Scientist: The target is a transferase, with this sequence: MITEPDWNGRSSNPNGIVNIGENTKIRELVIINKPTEHETYIGNNCYLMNRCFVGHDCRIGNNVQLNPGCSVAGFVTINDYSCIGMNASIHQHSKIGKCCLIGAGSFFKGETPSGITWGGVPAKPIKVNNIGIERSDLSNNEKELIIHNAKLFIDRFKTSSNI

The starting minibinder is: GEDYYSEEFLKKQEKRHKKAFKEYVKDWFEENKGKNITYEEAMYEFMDYLYMFRDDPQFVKDVIKKQYDKYKNQ

This is the structural model for those sequences.
Amino acid sequence: MITEPDWNGRSSNPNGIVNIGENTKIRELVIINKPTEHETYIGNNCYLMNRCFVGHDCRIGNNVQLNPGCSVAGFVTINDYSCIGMNASIHQHSKIGKCCLIGAGSFFKGETPSGITWGGVPAKPIKVNNIGIERSDLSNNEKELIIHNAKLFIDRFKTSSNI
Amino acid sequence: GEDYYSEEFLKKQEKRHKKAFKEYVKDWFEENKGKNITYEEAMYEFMDYLYMFRDDPQFVKDVIKKQYDKYKNQ
């Protein structure tokens, strides 16, 4: 269902559209909000499962899975091959790289490079998302680069915050 | 792991998400200290949470209003 946002305010683009790519599957009770400024965009081959919410002006790439009951607030970018877990929340303006997994029930805020599994409230990086990277159609060179950078990111986080 | 489908899990996650939301609103006003943010601008910033917590939209309004009142009186 495509609906107006729950704001009684103004929109700078009242004729803005929700653009949904080819072969994207949308299950029952999904809500997708119209944009307030630019476009709400969902790419190709995505799977939006029951009761998930996509906020205004989101940009969701290709081959993204939104699991049941997850909520993506406005102005969020979710890049290709990423998966948002059941009942997870994504804070507005967040930027999620390729091949990420946001664990079930997590509350993610901020920006993450590609290839990271996150979990918790607030969400923290857990590990390289090897399964998600392996399943993607990315080149082997890009997969290797994502794995390398993901390992560095996690190591940096552990050094700075687990002490 | 946990049973992510149970009513108990869903209630637990809702409480954790509401707590995180309170902190995010508080932090946002601190980041904007001295900028003369209006109540309307604050509502626009957090409007998606009216849907995300739609079983209790008054909770969202109350959190924003409380933090706005502190902000305006500084």

Colleague: All structures and binding effects here are computed predictions, not experimental measurements.

Scientist: The first trial is M52I. In the binder's second helix, M52 rests against the target's F53, S71 and A73. What happens?

Colleague: The calculation is essentially indifferent, so the baseline stays. Isoleucine reaches the same residues, suggesting that either hydrophobic side chain serves in this setting.

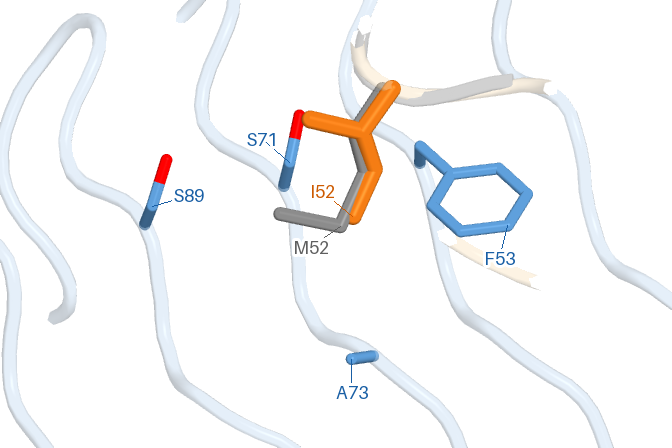
M52I near target F53, S71, A73 and S89, with the old side chain gray, the new one orange and target residues blue. Throughout, dashed lines are the polar contacts of just the one model drawn; the discussion ignores those that don't recur across predictions.

Scientist: What about E45S? E45, in the same helix, hydrogen-bonds to target Q92 through both backbone and side chain.

Colleague: It is strongly disfavored by the calculation, and no reliable binding arrangement emerges. Serine is probably too short to replace glutamate's polar contact.

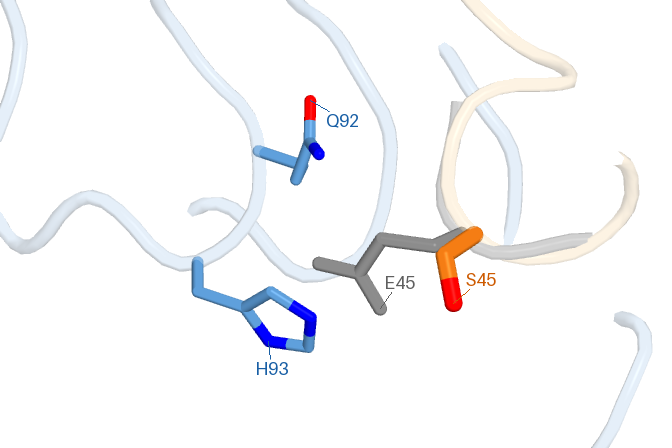
E45S laid onto the earlier design's pose, beside target Q92 and H93.

Scientist: Take H17K/M47Q. H17, in the first helix, touches target A88, F107 and V121 and hydrogen-bonds to S89 and the G105 backbone. M47, in the second, meets target P5, W7 and H56.

Colleague: This is expected to be a stronger binder and becomes the baseline. K17 hydrogen-bonds to target S89 and the N87 backbone while lying along G105, F107 and V121. Q47 keeps target P5 and H56. Lysine's greasy stem and polar tip may suit that mixed surface, but neither swap can be credited alone.

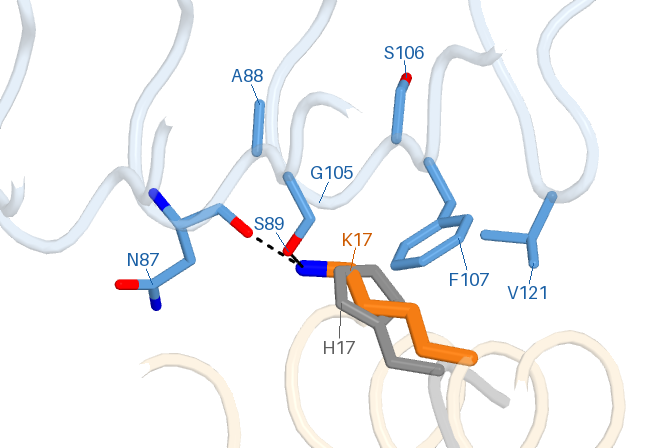
H17K among target N87, A88, S89, G105, S106, F107 and V121.

Scientist: And K17I, replacing the lysine that bonds to target N87 and S89?

Colleague: The calculation heavily disfavors it and cannot place the binder with confidence. Histidine and lysine both offer side-chain hydrogen bonds and isoleucine does not, so hydrophobic contact alone seems insufficient here.

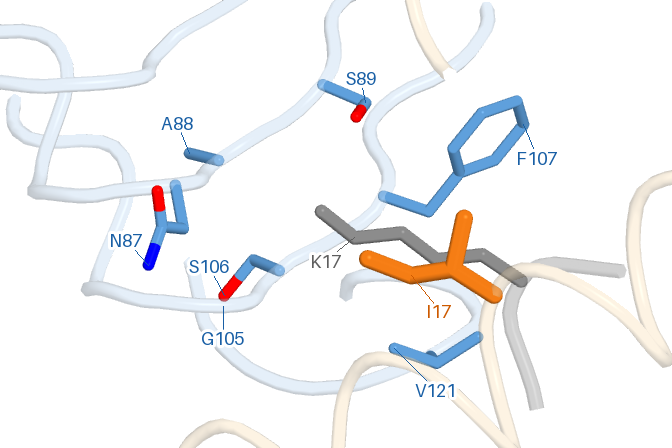
K17I with target N87, A88, S89, G105, S106, F107 and V121.

Scientist: A20V is in the first helix, where alanine touches target F107. How does it fare?

Colleague: It is favored by the calculation and carried forward. Valine reaches target V121 as well as F107, probably filling hydrophobic space that alanine leaves open.

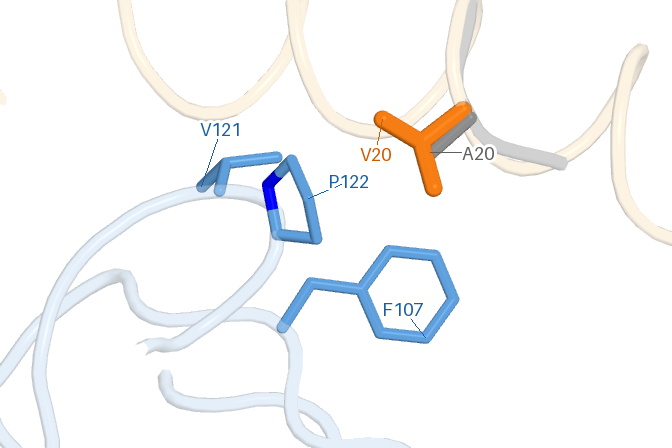
A20V beside target F107, V121 and P122.

Scientist: What of Y5H/Y44R? Y5, in a binder loop, touches target A104, and Y44, in the second helix, lies against T36.

Colleague: Predicted binding is about unchanged, and we keep the baseline. H5 still touches target A104. R44 meets target R10, bringing like charges together, and binder Q47 loses contacts. Those changes don't explain why the pair is tolerated.

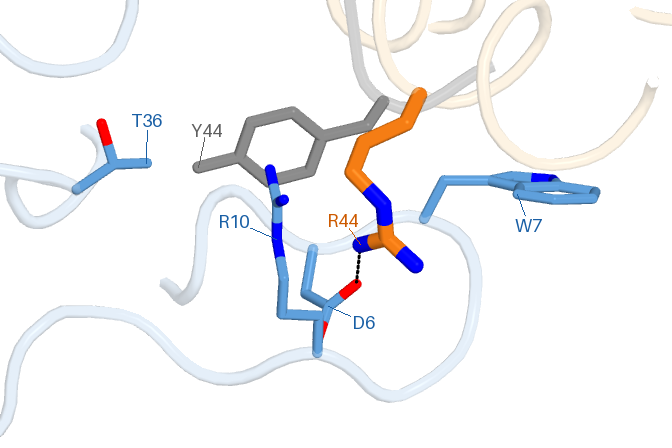
Y44R near target D6, W7, R10 and T36.

Scientist: Consider Y5V/Q13E/Y49T. Y5 touches target A104, and Q13, in the first helix, meets G105 and V121. Y49, in the second, contacts target A73 and hydrogen-bonds to H91 and the Q92 backbone.

Colleague: We expect a much weaker binder, with no dependable pose. Threonine may lack tyrosine's reach toward target H91, though the other swaps could also be responsible.

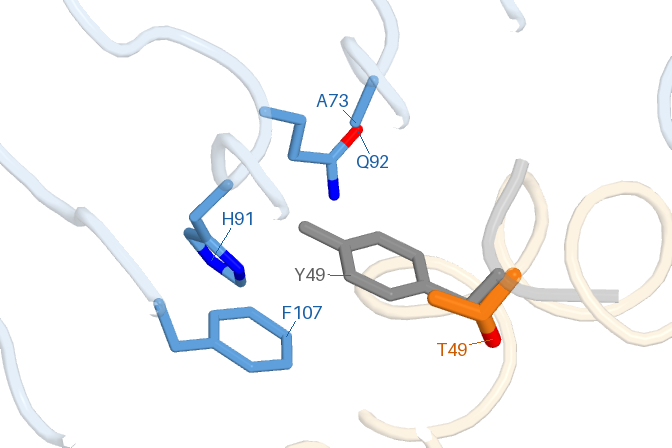
Y49T with target A73, H91, Q92 and F107.

Scientist: How about F46K? That second-helix phenylalanine only grazes target Q92.

Colleague: It is disfavored by the calculation. Lysine gains a hydrogen bond to target Q92, but binder E45 loses its side-chain bond there, Y24 leaves target F107, and Q47 leaves target H56. The new bond may come at the cost of the surrounding fit.

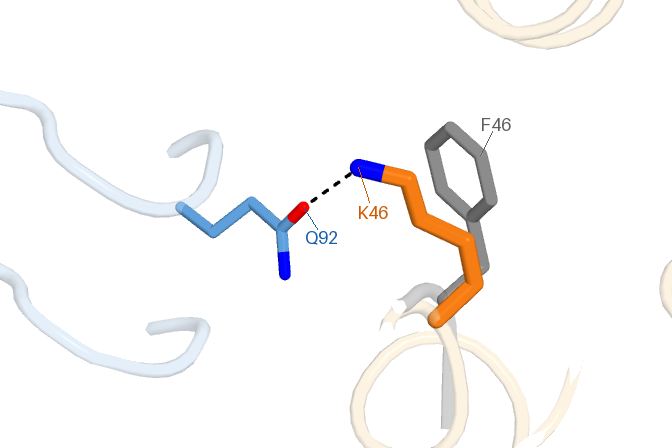
F46K beside target Q92.

Scientist: Then R16P. In the first helix, R16 leans on target V121 and hydrogen-bonds to its backbone.

Colleague: A far weaker binder is expected, and no convincing complex forms in the prediction. Proline cannot supply arginine's bond and probably distorts the helix next to binder K17.

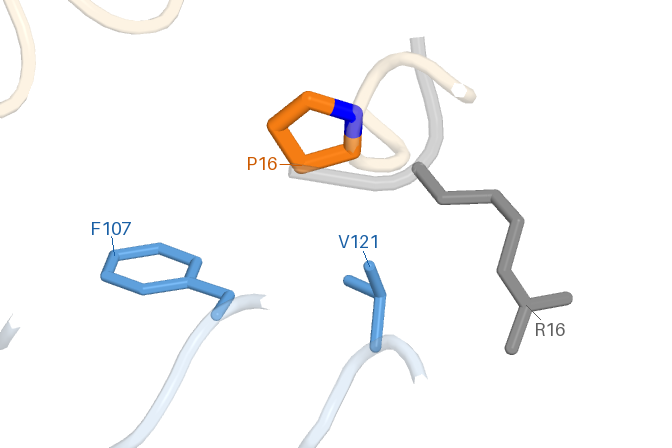
R16P laid onto the earlier design's pose, near target F107 and V121.

Scientist: What does M52I do on the current baseline, where M52 touches target S71, S89 and F107?

Colleague: This time the calculation favors it, and it joins the baseline. I52 touches only target S71, while binder Y44 gains a hydrogen bond to target T36, E45 a backbone bond to Q92, and Y49 contact with H91. Other contacts are lost, but the compact side chain may let its neighbors settle better. Its value apparently depends on the swaps already present.

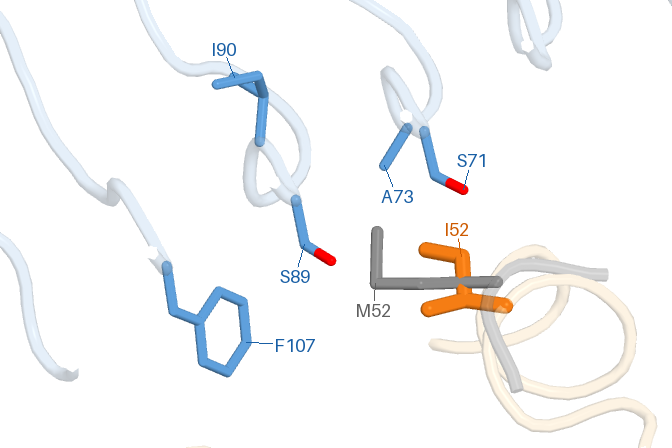
M52I among target S71, A73, S89, I90 and F107.

Scientist: Now D48W/Y51S, both in the second helix. D48 touches target F53 and A73 and hydrogen-bonds to the G74 backbone. Y51 covers target I31 and F53.

Colleague: The pair is sharply disfavored by the calculation. W48 contacts target F53, H56, A73 and G74 but lacks the hydrogen bond, and S51 loses I31. Binder R54 also sits near the like-charged target R51. Losing either the polar anchor or the aromatic cover could matter.

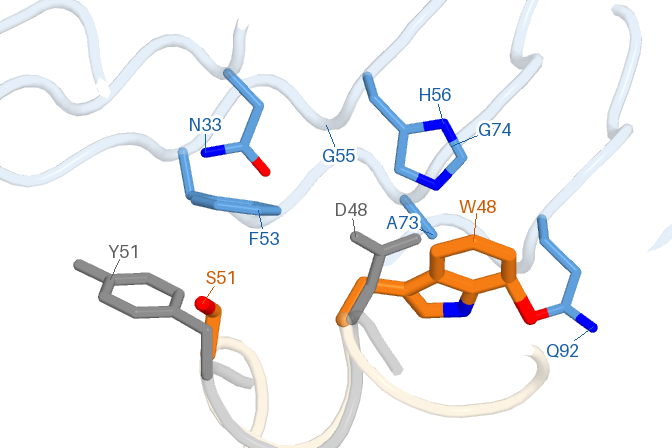
D48W/Y51S with target N33, F53, G55, H56, A73, G74 and Q92.

Scientist: And F46L/Q47N? F46 now rests on target Q92, and Q47 on W7 and H56.

Colleague: That is expected to be a weaker binder. L46 only brushes target Q92, and N47 trades H56 for D6. Binder Y24 again leaves target F107, and Y44 loses its bond to T36. The smaller side chains may fill this region less well, though their effects cannot be separated.

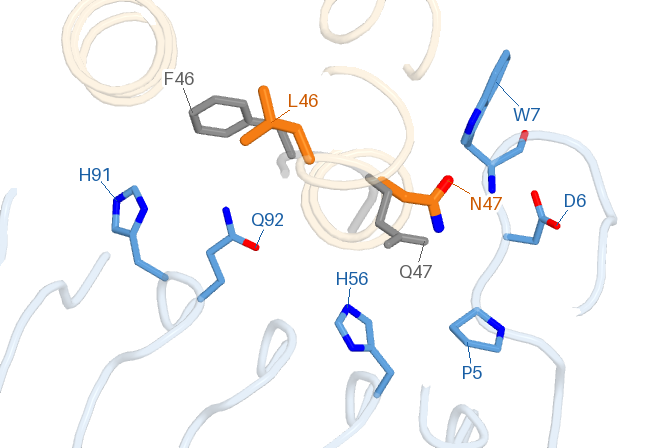
F46L/Q47N near target P5, D6, W7, H56, H91 and Q92.

Scientist: What about Y5F/Q13N/D27E? Q13 touches target V121, while Y5 and the first helix's D27 have no consistent target contact.

Colleague: The calculation favors this set, making it the baseline. N13 hydrogen-bonds to the target's G105 backbone, E27 forms a salt bridge with target K109, and F5 still has no steady partner. A shorter amide and a longer acid may each fit their distances better, but no swap is isolated.

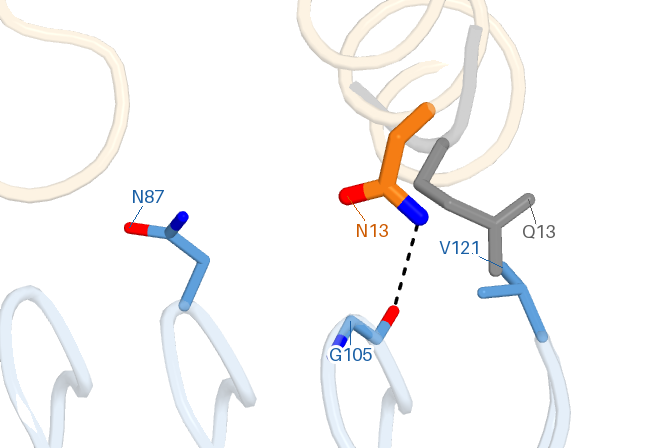
Q13N with target N87, G105 and V121.

Scientist: Take E45T/F46N. E45 hydrogen-bonds to target H93 and, through its backbone, to Q92. F46 lies against that same Q92.

Colleague: Here a weaker binder is expected. T45 loses both bonds. N46 bonds to target Q92, yet binder Y24 and Y49 leave target F107. This echoes the earlier short replacement at 45 and polar replacement at 46, so either could contribute.

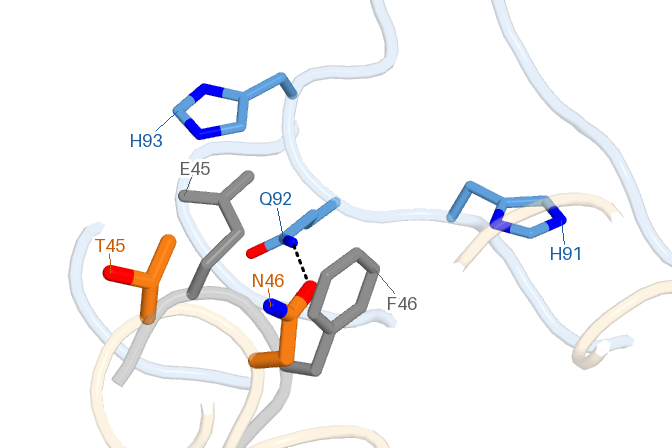
E45T/F46N beside target H91, Q92 and H93.

Scientist: How does M43I/Q47Y/Y49N fare? Along the second helix, M43 touches target W7, Q47 touches W7 and H56, and Y49 touches F107 and H91, hydrogen-bonding to the histidine.

Colleague: It is strongly disfavored by the calculation. I43 loses steady contact, Y47 keeps only target W7, and N49 retains the H91 bond without the ring's packing. Binder E27's salt bridge and Y44's contact with target T36 also disappear. The hydrogen bond alone may not replace tyrosine, but blame cannot be assigned to one swap.

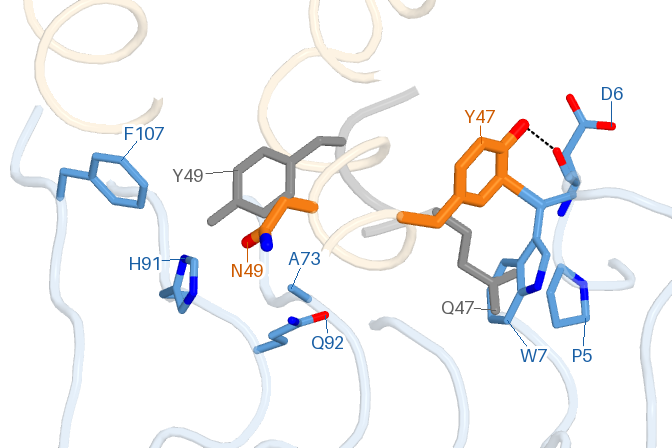
Q47Y/Y49N among target P5, D6, W7, A73, H91, Q92 and F107.

Scientist: And N13P? N13 sits against target G105 and bonds to its backbone.

Colleague: It is expected to be a much weaker binder. P13 makes no lasting target contact. As at position 16, proline probably both removes a hydrogen bond and disturbs the first helix.

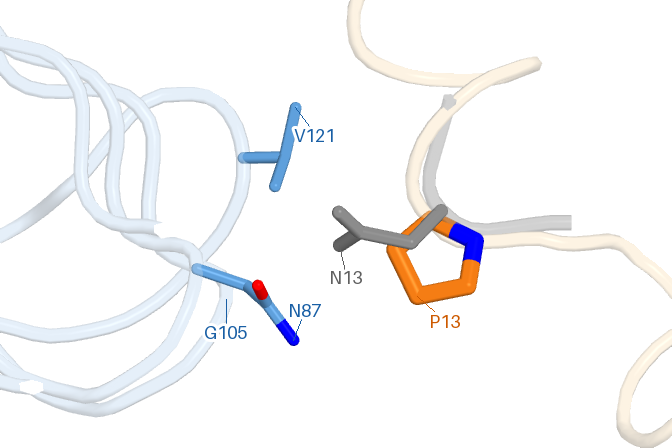
N13P near target N87, G105 and V121.

Scientist: Which design is best overall, and what does this target want?

Colleague: The best carries Y5F/Q13N/H17K/A20V/D27E/M47Q/M52I and is expected to be a far stronger binder than the start, with a confidently predicted interface. Its sequence is: GEDYFSEEFLKKNEKRKKKVFKEYVKEWFEENKGKNITYEEAMYEFQDYLYIFRDDPQFVKDVIKKQYDKYKNQ

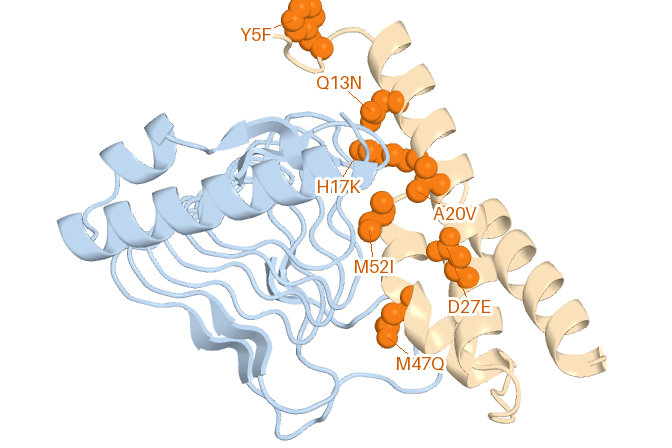
The whole final complex, with the target pale blue, the binder pale orange and side chains that differ from the start as orange spheres.

Colleague: In the binder's first helix, the predictions favor a hydrogen-bonding side chain at 17, such as lysine reaching target N87 and S89, and valine at 20 against target F107 and V121. Binder R16 and Y24 flank these, meeting target V121 and F107 respectively. N13 facing target G105 and E27 facing K109 are supported only as part of a combined change.

In the second helix, they favor glutamate at 45 and phenylalanine at 46 beside target Q92 and H93, and, in this context, isoleucine at 52 against target S71. Combined swaps also support keeping binder Q47 by target W7 and H56, D48 bonded to the G74 backbone, Y49 against H91 and F107, and Y51 over I31 and F53.

The predictions argue against proline in the first helix, a purely hydrophobic residue at 17, a short side chain at 45, and giving up aromatic packing at 46 for an extra hydrogen bond.